Side-chain changes in a minibinder against a HEPN domain protein

The target is the pEK499-p136 HEPN domain-containing protein from Bradyrhizobium, or possibly one domain of it.

Target sequence: MALTKLQRKLITEIEHIASSAGQDYRHIEEYEEAARTPKLRIIKKQMIIGDVVALYTLADELLSNVICHVYFKKPGKGFSYKALWRTKKFSAFAYHVLDNLYPLQKMSLIHEIKPVPKNIRDTLNRLNALRNALAHSFFPENRKSYRETKAVTYKDHDIFSNEGFDLFATDGQELIDYLLERAYGVKPDSF

Starting binder sequence: MRRFLIGSAAKILEKHGDDVEEAVKGFEEYLSEIPGIISPFVESHEEVVELVRSALKVLERRRS

The two are predicted to dock like this:
């Protein structure tokens, strides 16, 4: 099947990014054999870090949507976060209130309004700690304790292990499902 | 994002007894209720079908 012009352009851009960072596992056999295992390990770590950041960002956005649903949903009308951004009243709220709240502060707010289950609150706490730990482990300023670097863990398992990652992914799905239900009143298993 | 979408599709598949056609209809309806969050990442019916079929493969691996 022929690729479109846009698809060809995007593939070229993706290959450029992956190649320049050594992340193109589709071409692993083009590397010398001794380098293949270290490169696959780096690629695995980058994929997991990307998932953690993406989940953190999604949780933060959904927490904002829950807050907006509480304060801006009109009775009998659908809710559109995107449409709210086009109003001056909402953009002032978002710019001066939501932008000053971190995800844990947003969680505290929605918990005050309607209690959030402990397991969900704990998951957000762990996600926040995980994201912070991953950021610090890649930008050390003093390397006196490089050999003392603890594995970045989730529920006492290395996040880069299958077990640590699977626990993170399971809890992350549960957190996002909860926030979607709070913001939009929908569950996947109702469809 | 893809991982979350696979997880949601898997739940819908389980509700429909792994009926891909019914799960696709359900997943499309689900996505229509949350368009401001997810819809930028799923642009076509073919992508919905691919996600549901991928979720089925995930469920089958977990059960074997």
């Amino acid at each position: 099947m022929a690729l479109t012009k846009l698809q060809r352009k995007l593939i070229t851009e993706i290959e450029h990014i992956a190649s320049s960072a050594g992340q193109d596992y589709r071409h692993i056999e083009e590397y010398e054999e001794a380098a293949r295992t270290p490169k696959l390990r780096i690629i695995k770590k980058q994929m997991i870090i990307g998932d953690v950041v993406a989940l953190y960002t999604l949780a933060d956005e959904l927490l904002s949507n829950v807050i907006c649903h509480v304060y801006f949903k009109k009775p009998g009308k659908g809710f559109s976060y995107k449409a709210l951004w086009r109003t001056k009243k909402f953009s002032a709220f978002a710019y001066h209130v939501l932008d000053n709240l971190y995800p844990l502060q947003k969680m505290s707010l929605i918990h005050e309004i309607k209690p959030v289950p402990k397991n969900i609150r704990d998951t957000l706490n762990r996600l926040n700690a995980l994201r912070n730990a991953l950021a610090h482990s890649f930008f050390p300023e003093n390397r006196k304790s490089y050999r003392e670097t603890k594995a970045v863990t989730y529920k006492d398992h290395d996040i880069f292990s299958n077990e640590g990652f699977d626990l993170f992914a399971t809890d992350g799905q549960e957190l996002i499902d909860y926030l979607l239900e709070r913001a939009y009143g929908v569950k996947p298993d109702s469809f | 994002m893809r991982r979350f979408l696979i997880g949601s599709a898997a739940k819908i598949l389980e509700k429909h007894g792994d009926d891909v056609e019914e799960a696709v209809k359900g997943f499309e309806e689900y996505l229509s209720e949350i368009p401001g969050i997810i819809s930028p990442f799923v642009e076509s019916h073919e992508e919905v079908v691919e996600l549901v079929r991928s979720a089925l493969k995930v469920l089958e691996r977990r059960r074997s």

All structures and outcomes described here are predictions from a structural model, and none has been verified by measurement.

The first round applies Y30F+E33Q to the starting binder, and the score is about level. Both positions lie on the binder's second helix. Phe30 loses the tyrosine's contact with target Lys187 but still rests against Val186, Pro188 and Phe191, while Gln33 touches target Val186 and Phe191 as the glutamate did. Neither the hydroxyl nor the negative charge seems essential. The starting design remains the incumbent, the best so far, on which each new change is made.

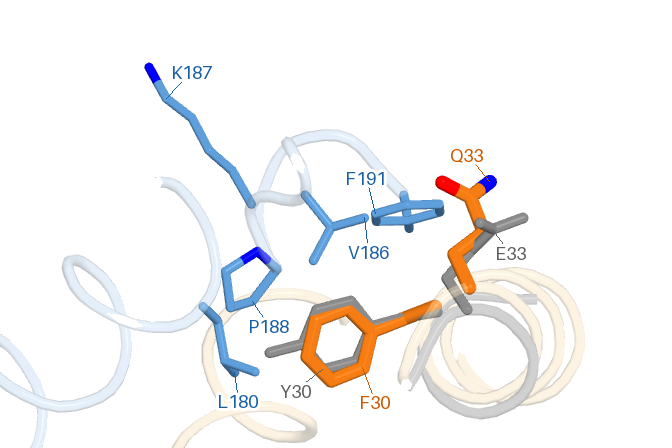
Y30F+E33Q near target Val186, Pro188 and Phe191, with old side chains in gray, new ones in orange and target residues in blue. These views use one predicted model apiece and draw its polar contacts as dashes; the description keeps to bonds found in a majority of the models.

Y30R is predicted to bind far worse. Binder Tyr30 lies against the target's loop from Val186 to Phe191, and with arginine in its place the model finds no reliable arrangement of the complex. A flexible, charged chain is probably a poor substitute for a flat ring among these largely nonpolar neighbors.

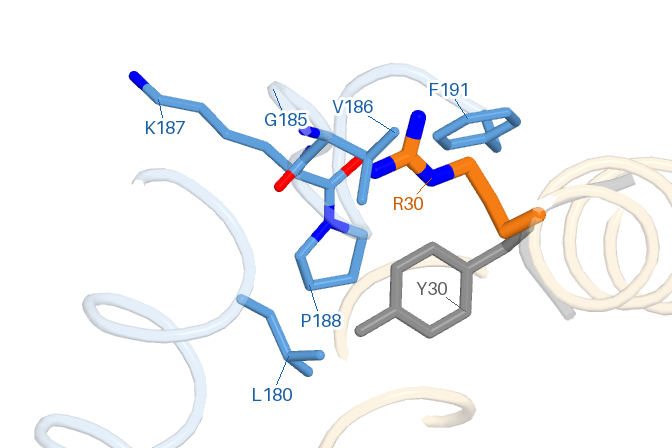
Y30R laid onto the incumbent's pose, near target Val186, Lys187, Pro188 and Phe191.

With E33V, the prediction hardly moves. Valine keeps the glutamate's contacts with target Val186 and Phe191. Elsewhere, binder Pro35 reaches target Leu180 and binder Tyr30 slips off Val186. Position 33 appears to accept polar and nonpolar side chains alike, and the incumbent stays.

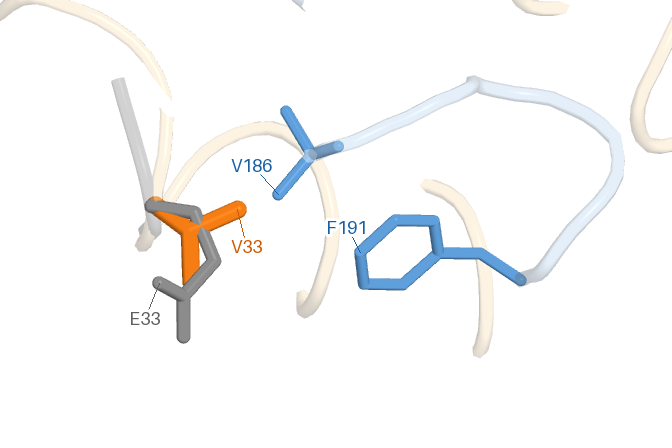
E33V beside target Val186 and Phe191.

S8A+I12L, on the binder's first helix, also scores about even and is not kept. Ala8 cannot make the serine's hydrogen bond to target Gln173 but still touches Pro188, and Leu12 covers target Pro188 and Phe191 as isoleucine did. New hydrogen bonds, from the backbone of binder Phe4 to Gln173 and from binder Lys15 to the backbone of target Asp189, may offset the loss.

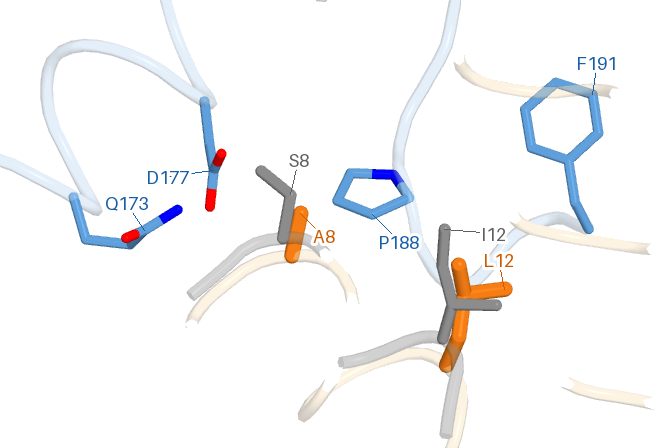
S8A+I12L near target Gln173, Pro188 and Phe191.

R3P+G7S+I37V comes out far behind in the prediction. In the incumbent, binder Arg3 forms a salt bridge with target Asp51 and leans on Phe165, binder Gly7 grazes target Gln173, and Ile37, in a binder loop, meets target Leu58 and Leu62. The variant cannot be placed with confidence. Proline removes the salt bridge and valine shortens a hydrophobic contact, but the blame cannot be divided among the changes.

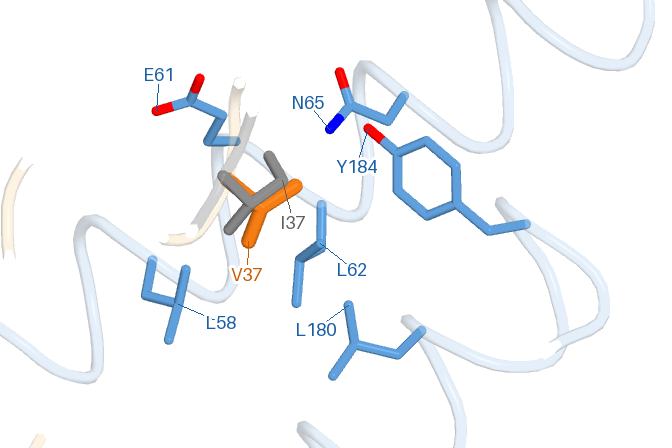
I37V near target Leu58, Leu62 and Leu180.

K11R+E33R is expected to make little difference. On the binder's first helix, Arg11 retains the lysine's salt bridge with target Asp177 and its contact with Pro188, and also pairs with Asp189. Arg33 keeps the same target neighbors despite the reversed charge. The added ion pair brings no evident gain, perhaps because water competes for these charges, and the incumbent holds.

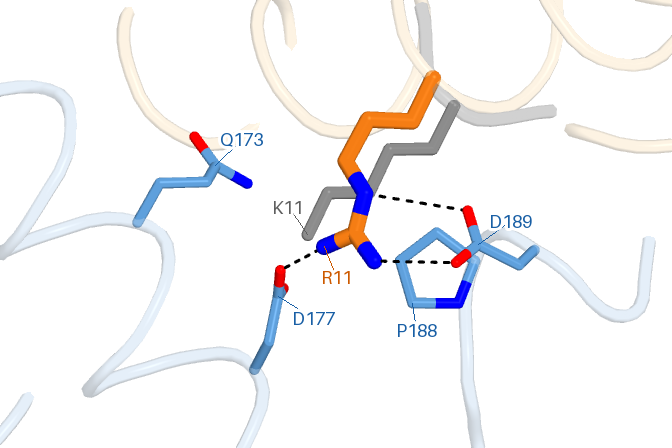
K11R near target Asp177, Pro188 and Asp189.

Y30E is expected to hurt greatly. The binder loses the ring that lies against target Val186, Pro188 and Phe191, and no dependable pose remains. Since either sign of charge fares badly here while phenylalanine is tolerated, the site likely calls for a broad hydrophobic surface.

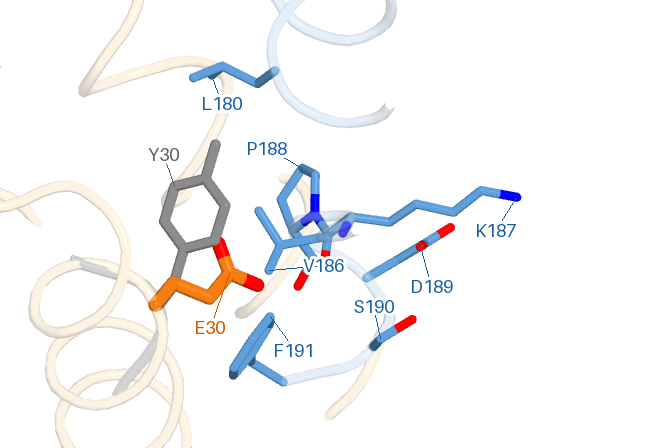
Y30E laid onto the incumbent's pose, near target Val186, Pro188 and Phe191.

R3A+I12E+Y30H is far inferior by the score, and its binding geometry is uncertain. Ala3 cannot pair with target Asp51, Glu12 brings a charge to where isoleucine covered target Pro188 and Phe191, and His30 offers the same patch a smaller, more polar ring. Any of these could be responsible.

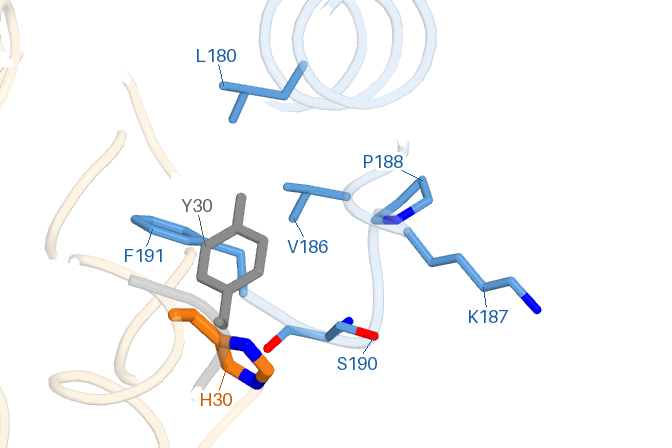
Y30H near target Val186, Pro188 and Phe191.

F4M+S8D is predicted to bind worse. On the binder's first helix, Phe4 sits against target Gln173, Ile176 and Leu180, and Ser8 hydrogen-bonds to Gln173. The variant's contacts cannot be read reliably. Methionine is more flexible than the ring, and aspartate may be repelled by nearby target Asp177, but the round does not separate these effects.

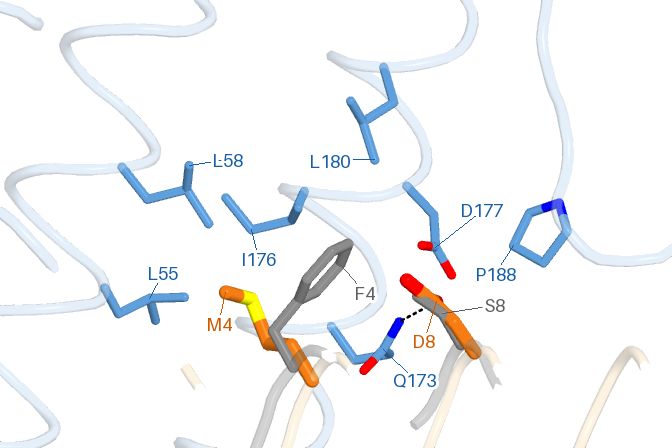
F4M+S8D near target Gln173, Ile176, Asp177 and Leu180.

R3I+I34V is roughly the incumbent's equal by the score and does not replace it. Ile3 gives up the salt bridge yet touches target Asp51, Phe165 and Ala169. Val34, on the binder's second helix, preserves the contacts with target Leu180 and Tyr184. Hydrophobic contact at position 3 seems able to stand in for the charge pair.

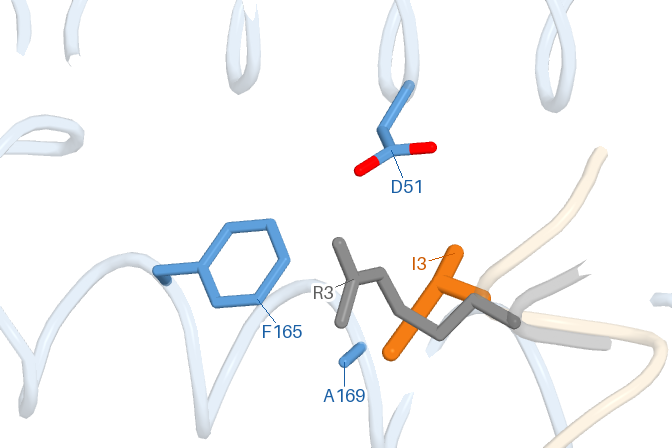
R3I beside target Asp51, Phe165 and Ala169.

K11N comes out behind in the prediction. Binder Lys11 pairs with target Asp177 and lies along Pro188, whereas the asparagine variant has no trustworthy placement. Asparagine is both neutral and shorter, so lost charge or lost reach could explain the result.

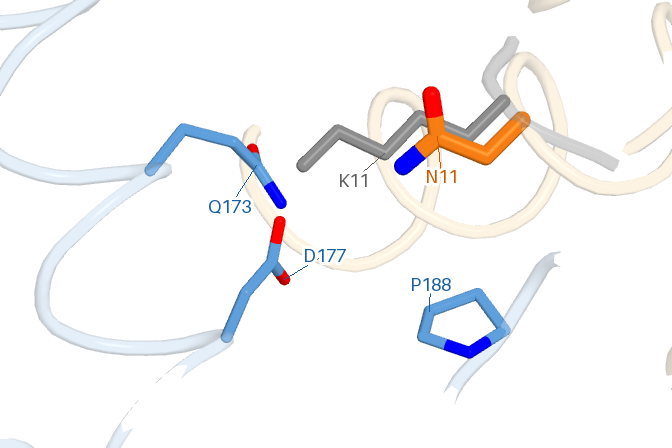
K11N near target Gln173, Asp177 and Pro188.

S8Y+E29V+E33D is expected to hurt badly, and the model leaves the complex unresolved. Tyrosine may crowd the space that binder Ser8 occupies between target Gln173 and Pro188. On the second helix, both replaced glutamates touch target Phe191, and valine and aspartate are shorter and less favorable to a helix. No single cause is isolated.

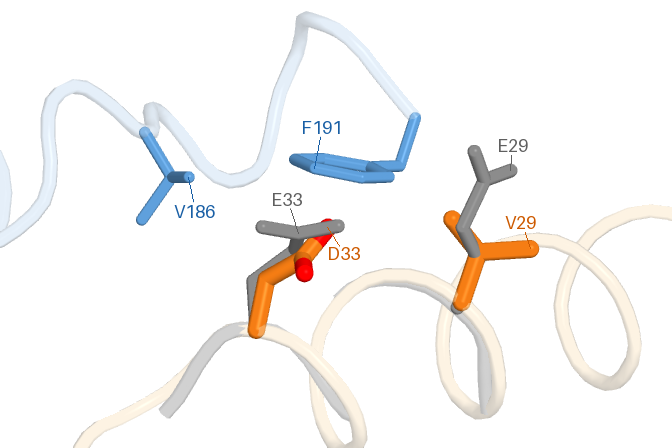
E29V+E33D laid onto the incumbent's pose, near target Val186 and Phe191.

R3N+S8Y+G26Y is predicted to bind much worse, again without a credible pose. Asn3 forfeits the salt bridge to target Asp51. Large rings replace binder Ser8 and Gly26, a second-helix residue that only brushes target Phe191. Crowding is plausible, and S8Y is shared with the previous round, though it is never tested alone.

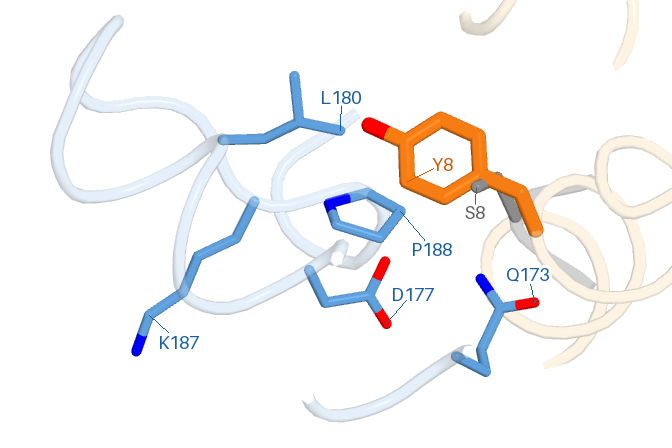
S8Y laid onto the incumbent's pose, near target Gln173, Asp177 and Pro188.

F4I is superior by the score and becomes the incumbent. Binder Ile4 keeps the contacts with target Gln173 and Ile176, trades Leu180 for Leu55, and hydrogen-bonds to Gln173 through its backbone. Neighboring binder Arg3 now reaches target Ala169. The compact, branched side chain may let the first helix settle more snugly against the target's helices than the ring allows.

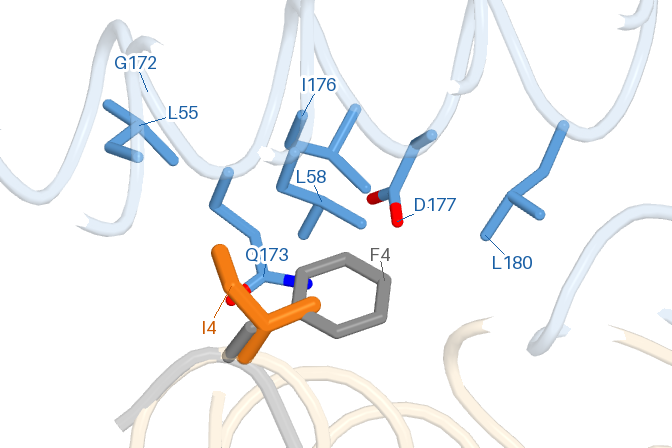
F4I among target Leu55, Gln173, Ile176 and Leu180.

I4P+H16K+P35S is far inferior to this new incumbent by the score, with no convincing pose. Proline replaces the newly fitted isoleucine and can distort the first helix. Binder His16 had touched target Phe191 and hydrogen-bonded to its backbone, and Pro35, in the loop after the second helix, had rested on target Tyr184. Their separate contributions are unknown.

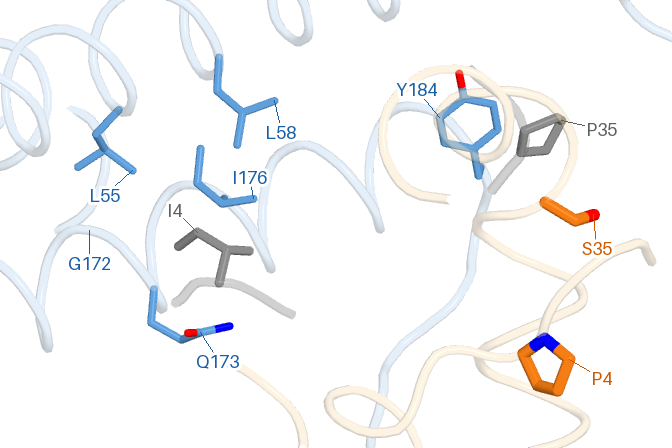
I4P+P35S laid onto the incumbent's pose, near target Leu55, Gln173, Ile176 and Tyr184.

R3S falls far behind in the prediction. Binder Arg3 pairs with target Asp51 and covers Phe165 and Ala169, and with serine the binder's position becomes uncertain. Serine supplies neither arginine's charge nor isoleucine's nonpolar bulk, which suggests that this site needs one or the other. The earlier variants with proline, alanine and asparagine are consistent with that reading.

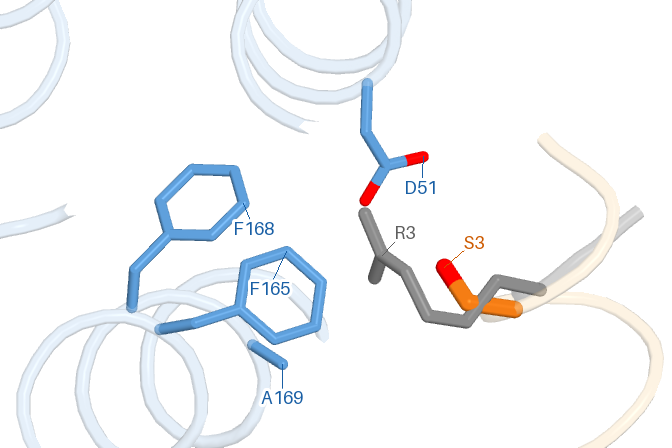
R3S near target Asp51, Phe165 and Ala169.

K11Q+E29R+E33A is expected to help, and all three changes carry forward. Gln11 replaces the salt bridge to target Asp177 with a hydrogen bond and stays against Pro188. Arg29 keeps its contact with target Phe191 and adds a hydrogen bond to that residue's backbone, while Ala33 only skims target Tyr184, Val186 and Phe191. No change can take sole credit. Still, lysine, arginine and glutamine all reach Asp177, so the trouble with Asn11 is probably more a matter of length than of charge.

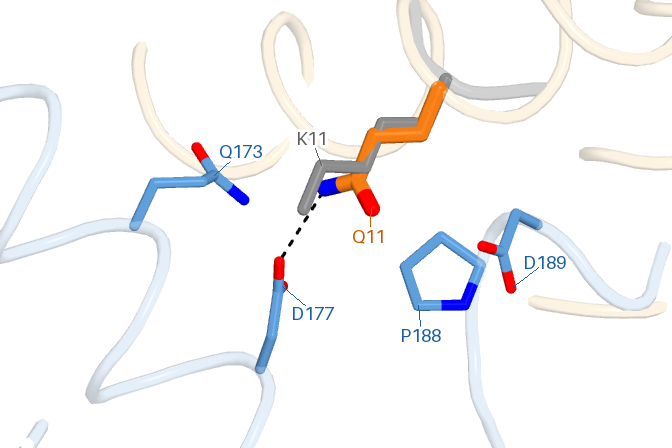
K11Q near target Gln173, Asp177 and Pro188.

G26A+P35E is predicted to bind better and is adopted. Ala26 makes fuller contact with target Phe191 than glycine did, and alanine generally steadies a helix. Binder Pro35 had touched target Leu180 and Tyr184. Glu35 instead hydrogen-bonds to target Ser80, Tyr184 and the backbone of Tyr81, and through its own backbone to Lys82. Binder Ile37 gains a contact with Tyr81, though binder Ile12 loses one with Phe191. Either the new polar network or the added methyl group may account for the gain.

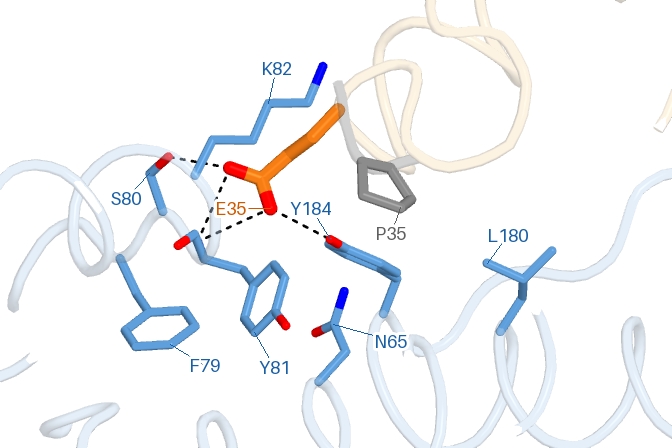
P35E near target Ser80, Tyr81, Lys82 and Tyr184.

This last incumbent is the best design overall. It carries F4I+K11Q+G26A+E29R+E33A+P35E, is predicted to bind far better than the start, and has a confidently modelled interface.

Final binder sequence: MRRILIGSAAQILEKHGDDVEEAVKAFERYLSAIEGIISPFVESHEEVVELVRSALKVLERRRS

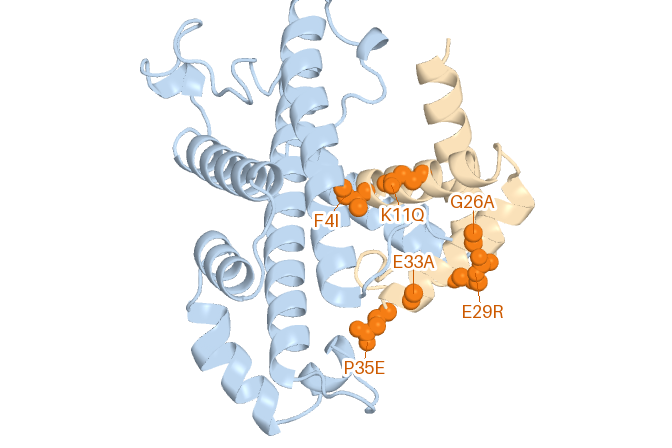
The final complex, with the target in pale blue, the binder in pale orange and the side chains that differ from the start as orange spheres.

Against the target's helices, the predictions favor a substantial side chain at binder position 3, either arginine paired with Asp51 or isoleucine against Phe165 and Ala169. They prefer isoleucine to phenylalanine at position 4, beside target Leu55 and Ile176. A small residue suits position 8, and a long polar one at position 11 reaches target Asp177. Hydrophobic binder residues at 34, 37 and 38 cover target Leu58, Leu62, Leu180 and Tyr184.

Against the target's loop from Val186 to Phe191, the predictions favor tyrosine or phenylalanine at binder position 30, supported by isoleucine or leucine at 12, while position 33 accepts varied chemistry. Binder Ala26 and Arg29 near target Phe191, and binder Glu35 bonded to the target's Ser80 region and Tyr184, belong to favored combinations, though none is tested alone.

The clearest things to avoid are a charge at binder position 30, serine at 3 and asparagine at 11. Proline in the first helix and bulky or acidic residues at 8 are also suspect, but that evidence comes only from combined changes.